# Binding the proline-rich tail of UPF0235 protein Avin_03050

A proline-rich loop poses a particular chemical problem. Proline offers a small nonpolar ring and a carbonyl but no backbone NH, so a partner must assemble an interface from scattered hydrophobic patches and the peptide groups that remain exposed. Here an antibody Fv faces such a site, formed mostly by the C-terminal tail of UPF0235 protein Avin_03050. All structures and binding outcomes are computational estimates, and none has been measured.

Target sequence: MSWYRWDGEDLILACHLQPKASKDEFAGLHGERLKIRLTAPPVEGKANAHLLAFLAGVFGVPKSQVSLESGESNRQKRVRIRRPRQLPALPGLAPRPDA

Starting Fv: VH: QLQLQESGPGLVKPSETLTLTCTVSGGSINSIFARWVWIRQPPGKGLEWIGHIGYAGGTDYNPSLKSRVTVSVDTSKNQFSLKLNSVAATDTALYYCARFDRVFLVWNKQIWGQGTLVTVSS VL: QSALTQPASVSGSPGQSITISCTGTSSDVGYFNYLSWYQQHPGKAPELMIYKVSKRPSGVSDRFSGSKSGNTASLTISGLQAEDEADYYCSSYTEGNQLVFGGGTKLTVL

Backbone model:
């Protein structure tokens, strides 16, 4: 039901991606997914790489700690962020209990 | 540099709606790490968290107030607001607005307004 | 059963150490390491003294320290000074991304 969950120290996000936007931003919830607008072109590999880089910057981790778990060719994506160092003030996003 | 100032009525009648506004100056309200918070303190009593709003419209409210409270942001005016419906004498308090940045992970930056007293009386 | 429990008052003499307790539940104080302490002088807004259980913001004296064991957090003030006389509040997250405050403790410096 939630657009996110903690899996141990890792944060799992359910995202809905909108490429070709005027800026990179979080745009609230779209159903049970976090809506993300990106400036990247609507080309699968470029949009995915841009998404992972964007999330790495926001959550304060190297790109190698952000991975796409599903949705490589789909706007609905599942992303793992390993051991995030910072959290944006997104809807309902709570810190890990023992961090 | 960043400053917060509460504004609104000092006196509200029972059963009416209290609306308060917090004006943010010296910085933008549109930050992905900020939570814009309302906290109140009845005279001679402790602090009570009312609710907050984050980036992209995410809100969380105190369960005891949730049915009566709305917090909103107006980015064009660099303001956020509190609306509390159906007020009673127990809603008499000093109302603070604040900015909390990731206080729950490692960031410890908090900026508070001066507070504005609201009295609920006939 | 909602608010964090603090003693209503504590007192100490200049130079002494005092401890203020903050007891919650396994769904707030016991669950999160995101517990804060605030100092509030009369007529002033609260000021953050401790965050994340034991961390001090820049500018806060090292006389202030925090700790937690189980469902109880503690604020310790060593080398008590007259200006430490104030109200002190703890706060913690609860499950469901909500914030709660303790009832507050009035510290009197004798």
């Amino acid at each position: 039901m939630s657009w996110y969950r903690w899996d141990g120290e890792d944060l799992i996000l359910a995202c809905h991606l909108q490429p070709k936007a005027s800026k990179d931003e979080f745009a609230g919830l779209h159903g049970e997914r976090l809506k993300i607008r990106l400036t990247a072109p609507p080309v699968e590999g470029k949009a995915n790489a841009h998404l992972l880089a964007f999330l790495a910057g926001v959550f304060g981790v190297p790109k190698s700690q952000v991975s796409l778990e599903s949705g490589e060719s789909n706007r609905q994506k599942r992303v793992r962020i390993r051991r995030p160092r910072q959290l944006p003030a997104l809807p309902g996003l709570a810190p890990r209990p023992d961090a | 540099q960043l400053q917060l100032q509460e504004s609104g009525p000092g006196l509200v009648k029972p059963s009416e709606t209290l609306t308060l506004t917090c004006t943010v100056s010296g910085g933008s309200i549109n930050s992905i790490f900020a939570r814009w918070v309302w906290i109140r303190q009845p005279p001679g009593k402790g602090l009570e968290w009312i609710g907050h709003i984050g980036y992209a419209g995410g809100t969380d409210y105190n369960p005891s107030l949730k049915s009566r409270v709305t917090v909103s942001v107006d980015t064009s005016k660099n303001q956020f607001s509190l609306k509390l419906n159906s007020v009673a004498a127990t809603d008499t308090a000093l109302y603070y607005c604040a900015r909390f940045d990731r206080v729950f992970l490692v960031w410890n930056k908090q900026i508070w307004g001066q507070g504005t007293l609201v009295t609920v009386s006939s | 059963q909602s608010a964090l429990t603090q003693p209503a008052s504590v007192s100490g003499s200049p130079g002494q150490s005092i401890t203020i307790s903050c007891t919650g539940t396994s769904s707030d104080v016991g669950y999160f390491n995101y517990l804060s302490w605030y100092q509030q002088h009369p007529g002033k807004a609260p000021e953050l003294m401790i965050y994340k259980v034991s961390k001090r913001p820049s500018g806060v004296s090292d006389r202030f320290s925090g700790s937690k064991s189980g469902n109880t957090a503690s604020l310790t003030i060593s080398g008590l000074q007259a200006e430490d006389e104030a109200d002190y509040y703890c706060s913690s997250y609860t499950e469901g991304n909500q914030l709660v405050f303790g009832g507050g403790t009035k510290l009197t410096v004798l």

Numbering is sequential along each chain and follows no antibody scheme. In the starting model, the heavy chain covers target Q86 to A89 and nearby F26 and V58, while the light chain meets target P95, P97 and A99. Each trial edits the reference, meaning the best design so far, and is compared with it.

## Trial 1: heavy-chain F33R

Heavy-chain F33, in CDR-H1, lies against target Q86, L87 and P88. Its replacement with arginine is predicted to be strongly destabilizing for binding. The variant cannot be placed reliably, so its contacts are unknown, but a charged group probably suits this largely nonpolar patch poorly. The reference stands.

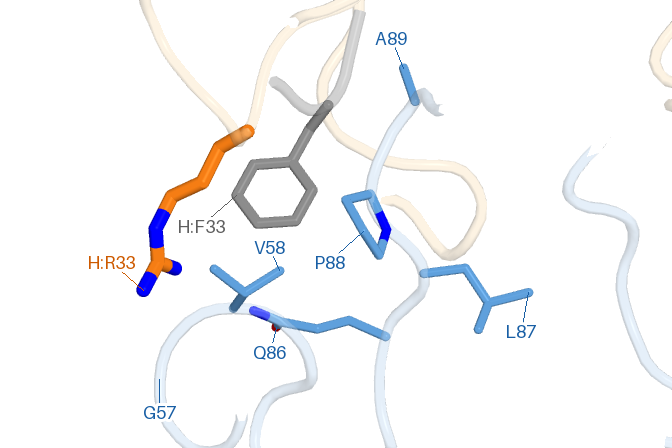
Heavy-chain F33R near target V58, Q86, L87 and P88, with the old side chain gray, the new one orange and target residues blue. Each close-up shows one of several predicted models, with close polar atoms joined by dashes; the text goes by what most predictions agree on, which may be fewer bonds.

## Trial 2: heavy-chain G58W / light-chain F32M

Heavy-chain G58, in CDR-H2, grazes target P91, and light-chain F32, in CDR-L1, rests on target P97. The predicted result is a loss of binding relative to the reference, and both edits are dropped. With no dependable model of the complex, added bulk at one position cannot be separated from a lost ring at the other.

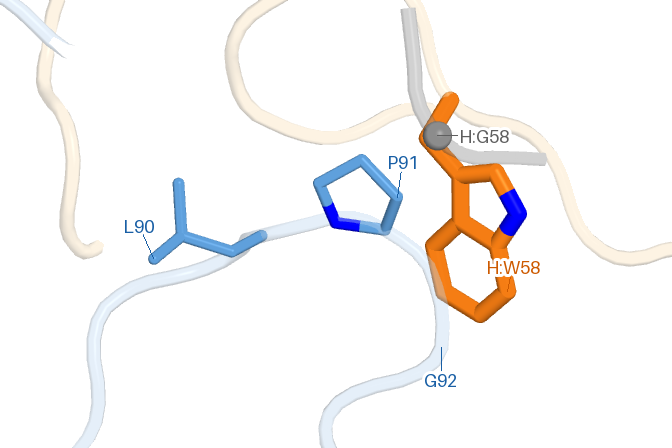
Heavy-chain G58W with target L90, P91 and G92.

## Trial 3: heavy-chain F33W / light-chain Y31L

Heavy-chain F33 covers target Q86 to P88, while light-chain Y31 contacts target P97. Under these edits, modelled binding is roughly preserved, and the reference stays. The tryptophan keeps the old contacts and adds target V58, whereas the leucine only skims target P97 to A99. Unlike arginine, a second aromatic seems acceptable at heavy-chain position 33.

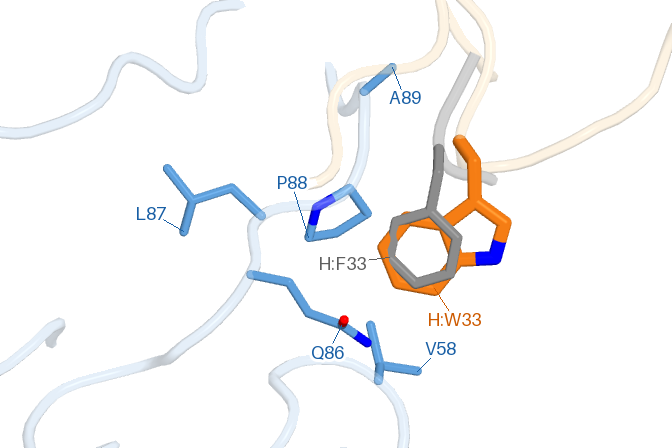
Heavy-chain F33W with target V58 and Q86 to A89.

## Trial 4: heavy-chain R35Y

Heavy-chain R35, in CDR-H1, touches target A89 and hydrogen-bonds to the backbone of target L93. With R35Y, the Fv is expected to bind more tightly, and this variant becomes the reference. The tyrosine keeps the alanine contact but loses the hydrogen bond, so the contacts do not explain the gain.

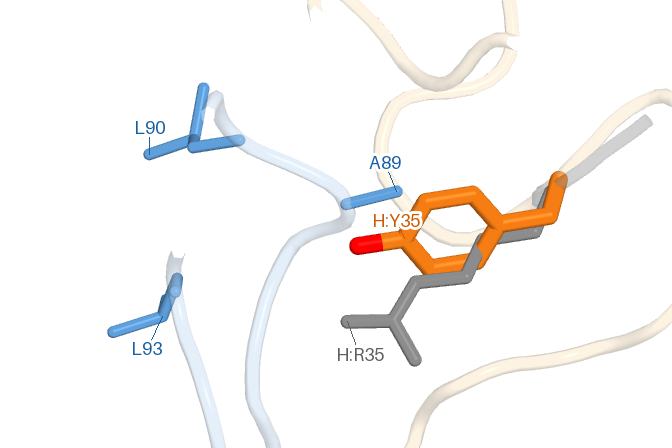
Heavy-chain R35Y with target A89, L90 and L93.

## Trial 5: light-chain G30R/Y93T

In the current reference, neither light-chain G30 in CDR-L1 nor light-chain Y93 in CDR-L3 contacts the target consistently. The computed verdict on the pair is a gain, and both edits are carried forward.

The arginine lies against target P97 and forms a backbone-to-backbone hydrogen bond with target D98, while the threonine brushes target P95. Light-chain N33 also bonds to target D98, although light-chain F32 leaves target P97. Better anchoring of the tail's end may be responsible, but neither edit is tested alone.

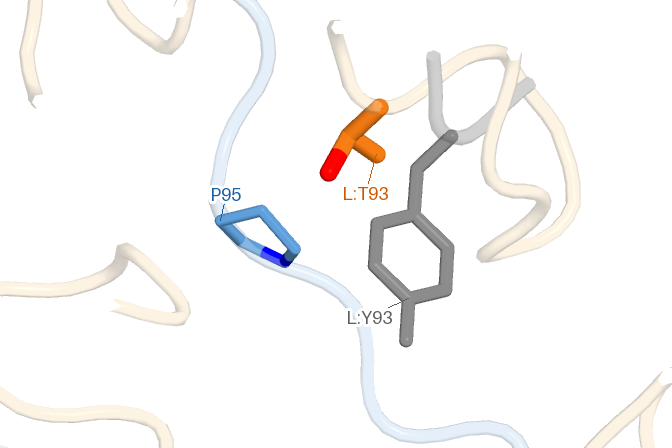
Light-chain Y93T with target P95.

## Trial 6: heavy-chain R102I/L105D

In CDR-H3, heavy-chain R102 contacts target L87 and P95, and heavy-chain L105 contacts the same leucine. This variant is predicted to bind far worse and is set aside. No trustworthy bound arrangement emerges. Burying a carboxylate beside leucine would plausibly be costly, though losing the arginine may matter too.

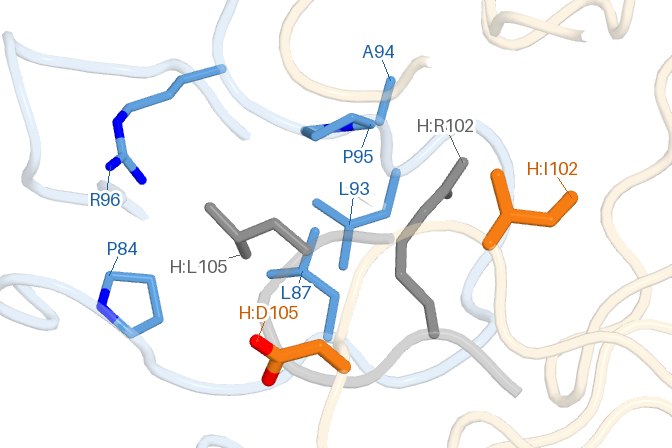
Heavy-chain R102I/L105D laid onto the earlier design's pose, with target P84, L87, L93 and P95.

## Trial 7: heavy-chain F104G/L105Y

Heavy-chain F104 makes a backbone-to-backbone hydrogen bond with target R85, and heavy-chain L105 sits against target L87. The two edits together are predicted to be stabilizing for binding, and both enter the reference.

The glycine hardly reaches target R85, but the tyrosine spreads across target W6, P84, R85, L87 and P95 and hydrogen-bonds to the P84 backbone. An aromatic ring with a hydroxyl suits this mix of nonpolar surface and exposed backbone. Glycine may also let the loop settle differently, so the credit belongs to the pair.

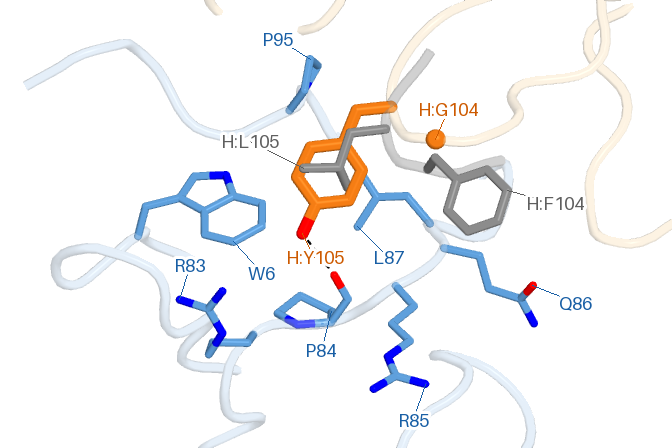
Heavy-chain F104G/L105Y with target W6, P84, R85, L87 and P95.

## Trial 8: heavy-chain Y35L / light-chain R30E

Heavy-chain Y35 touches target A89, while light-chain R30 contacts target P97 and bonds to the backbone of target D98. Predicted binding is about level with the reference, which is retained. The leucine has no lasting contact, and the glutamate keeps only target P97. New CDR-H3 contacts may compensate, or the lost ones may contribute little.

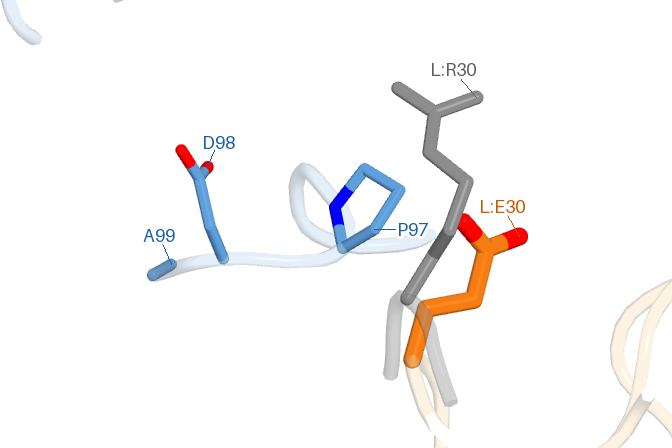
Light-chain R30E with target P97, D98 and A99.

## Trial 9: heavy-chain G58W/D60E

Heavy-chain G58 lightly touches target P91, and heavy-chain D60 hydrogen-bonds to the backbone of target G92. Computed binding is essentially preserved under these edits, and neither is kept. The tryptophan covers target P91 and G92, but the glutamate loses the hydrogen bond. The two effects may cancel, or both may be small.

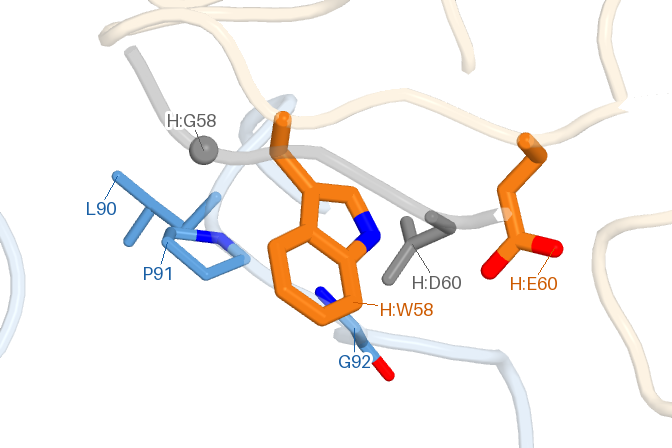
Heavy-chain G58W/D60E with target L90, P91 and G92.

## Trial 10: light-chain Y34F/N97D

Light-chain Y34, in CDR-L1, rests on target P95 and R96 and bonds to the R96 backbone. Light-chain N97, in CDR-L3, lies along target G92 to A94. With both edits, the Fv is expected to bind much less tightly, so the reference stands.

The phenylalanine retains only target P95, the aspartate makes glancing contacts, and the binding pose shifts. Removing the hydroxyl removes a hydrogen-bonding group, while aspartate puts a negative charge near backbone carbonyls. Either could contribute.

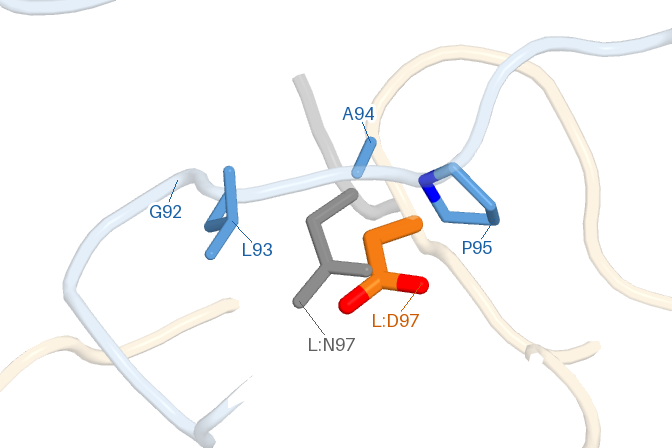
Light-chain N97D with target G92 to P95.

## Trial 11: heavy-chain Y35R / light-chain T93Y

These edits restore two starting residues, replacing heavy-chain Y35, which touches target A89, and light-chain T93, which now touches target P95. The variant is predicted to bind better and becomes the reference.

The arginine only grazes target A89, and the restored tyrosine has no consistent contact. Elsewhere some hydrogen bonds disappear, but heavy-chain G104 bonds to the backbone of target L87, heavy-chain W107 meets target A89, and light-chain Y31 bonds to the backbone of target P95. The benefit may therefore be indirect. Taken with trials 4 and 5, this suggests that a residue's value depends on the surrounding loops.

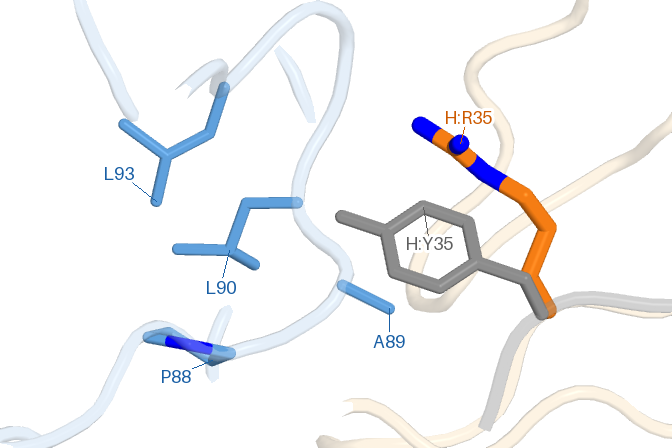
Heavy-chain Y35R with target P88, A89, L90 and L93.

## Trial 12: heavy-chain I32V/G57I

Heavy-chain I32 contacts target V58 and pairs its backbone with that of target A89, while heavy-chain G57 just reaches target P91. The computed verdict is a large loss, and the edits are discarded.

The valine keeps the backbone bond but trades target V58 for F26 and P88, and the new isoleucine finds no stable partner. Light-chain hydrogen bonds to target G92 and P95 also vanish. Altered packing or the loss of a flexible glycine could be the cause.

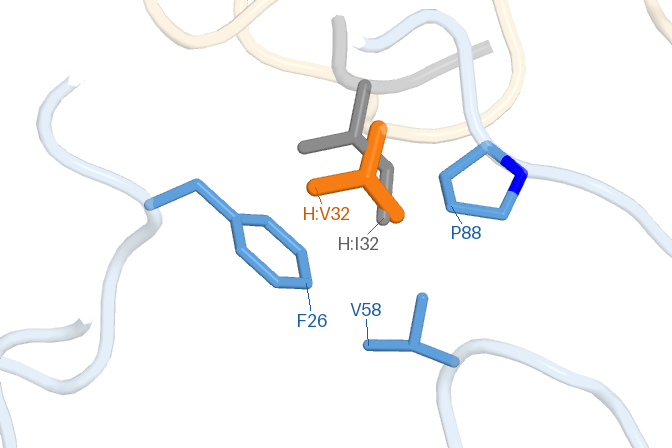
Heavy-chain I32V with target F26, V58 and P88.

## Trial 13: heavy-chain G54M / light-chain Y34G

Heavy-chain G54 brushes target A89, while light-chain Y34 contacts target P95 and P97 and bonds to the backbone of target R96. The prediction is a loss of binding relative to the reference, which stays.

The methionine reaches target A89 and L90, but neighbouring heavy-chain Y55 loses its hold on target F26 and A89. The glycine keeps none of the tyrosine's contacts. Crowding in CDR-H2 and a gap beside the prolines are both plausible costs.

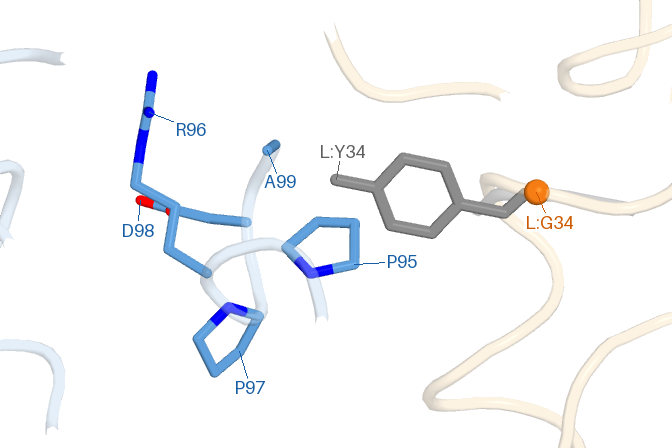
Light-chain Y34G with target P95 to A99.

## Trial 14: heavy-chain I32L/G58W

Heavy-chain I32 engages target V58 and the A89 backbone, and heavy-chain G58 skims target P91. Under these edits, modelled binding is severely impaired, and neither is kept.

Both new residues touch more of the target: leucine adds F26 and P88, and tryptophan covers L29 and L90 to G92. Yet the same light-chain hydrogen bonds disappear as in trial 12. Since the tryptophan is tolerated in trial 9, suspicion falls on side-chain shape at heavy-chain position 32, although no trial isolates it.

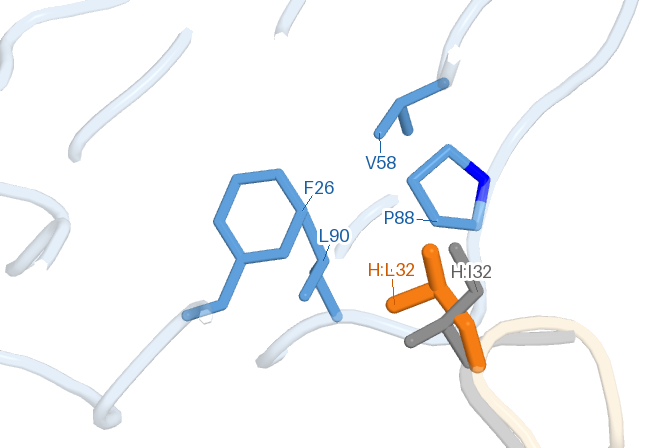
Heavy-chain I32L with target F26, V58, P88 and L90.

## Trial 15: heavy-chain R102I / light-chain K52W

Heavy-chain R102 lies against target L87 and bonds to the backbone of target L93. Light-chain K52, in CDR-L2, scarcely meets target A99. With this pair, the Fv is expected to bind far less tightly, and the reference is unchanged.

Neither new side chain holds a contact, and heavy-chain G104 and W107 lose their target partners. Trial 6 shares heavy-chain R102I and also falls sharply, suggesting that arginine's long reach and hydrogen-bonding tip matter, though each trial includes a second edit.

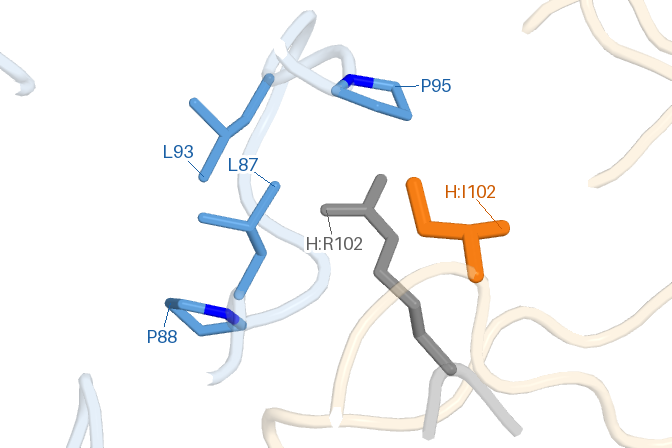
Heavy-chain R102I with target L87, P88, L93 and P95.

## Trial 16: heavy-chain Y105V / light-chain N97Q

Heavy-chain Y105 spans target W6, P84, R85, L87, P95 and A99, and light-chain N97 touches target G92 and bonds to its backbone. This variant is predicted to bind about as well as the reference and is not adopted.

The valine keeps only target L87 and P95, and the glutamine touches target G92 without the bond. The tyrosine's broad footprint thus appears partly dispensable, which cautions against crediting it alone in trial 7.

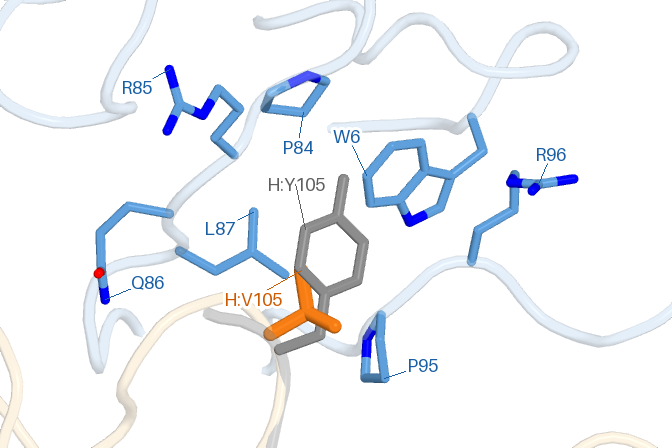
Heavy-chain Y105V with target W6, P84, R85, L87 and P95.

## The final design

The best design overall is the reference from trial 11, predicted to bind far better than the start. Its net edits are heavy-chain F104G/L105Y and light-chain G30R.

Final Fv: VH: QLQLQESGPGLVKPSETLTLTCTVSGGSINSIFARWVWIRQPPGKGLEWIGHIGYAGGTDYNPSLKSRVTVSVDTSKNQFSLKLNSVAATDTALYYCARFDRVGYVWNKQIWGQGTLVTVSS VL: QSALTQPASVSGSPGQSITISCTGTSSDVRYFNYLSWYQQHPGKAPELMIYKVSKRPSGVSDRFSGSKSGNTASLTISGLQAEDEADYYCSSYTEGNQLVFGGGTKLTVL

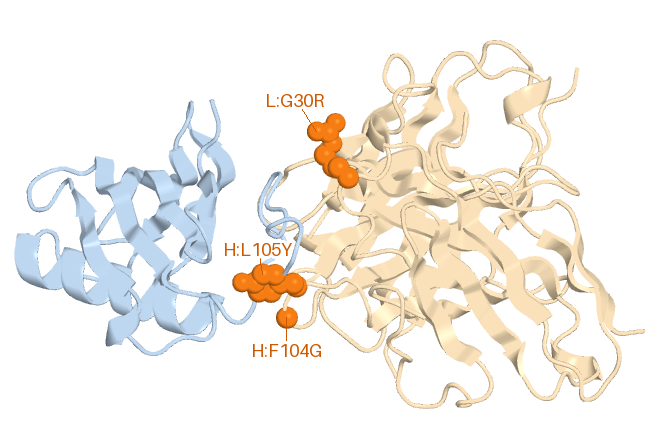
The final complex, with the target pale blue, the binder pale orange and side chains that differ from the start as orange spheres.

## What this target wants from a binder

The predictions favor nonpolar packing along the tail, combined with hydrogen bonds to its backbone. Around target V58 and Q86 to A89, they favor heavy-chain I32 and an aromatic at heavy-chain position 33, with heavy-chain Y55 against target F26. Around target L87, they favor heavy-chain R102 and the heavy-chain G104/Y105 pair, although valine appears tolerable in place of that tyrosine. Farther along, they favor light-chain Y34 against target P95 to P97 and a neutral amide at light-chain position 97 near target G92. Heavy-chain position 35 and light-chain positions 30 and 93 look more permissive.

The clearest thing to avoid is arginine at heavy-chain position 33. Paired edits also argue against reshaping heavy-chain I32, replacing heavy-chain R102 or light-chain Y34, and placing aspartate at heavy-chain position 105 or light-chain position 97. Added bulk, as with heavy-chain G58W, can create contacts without improving predicted binding.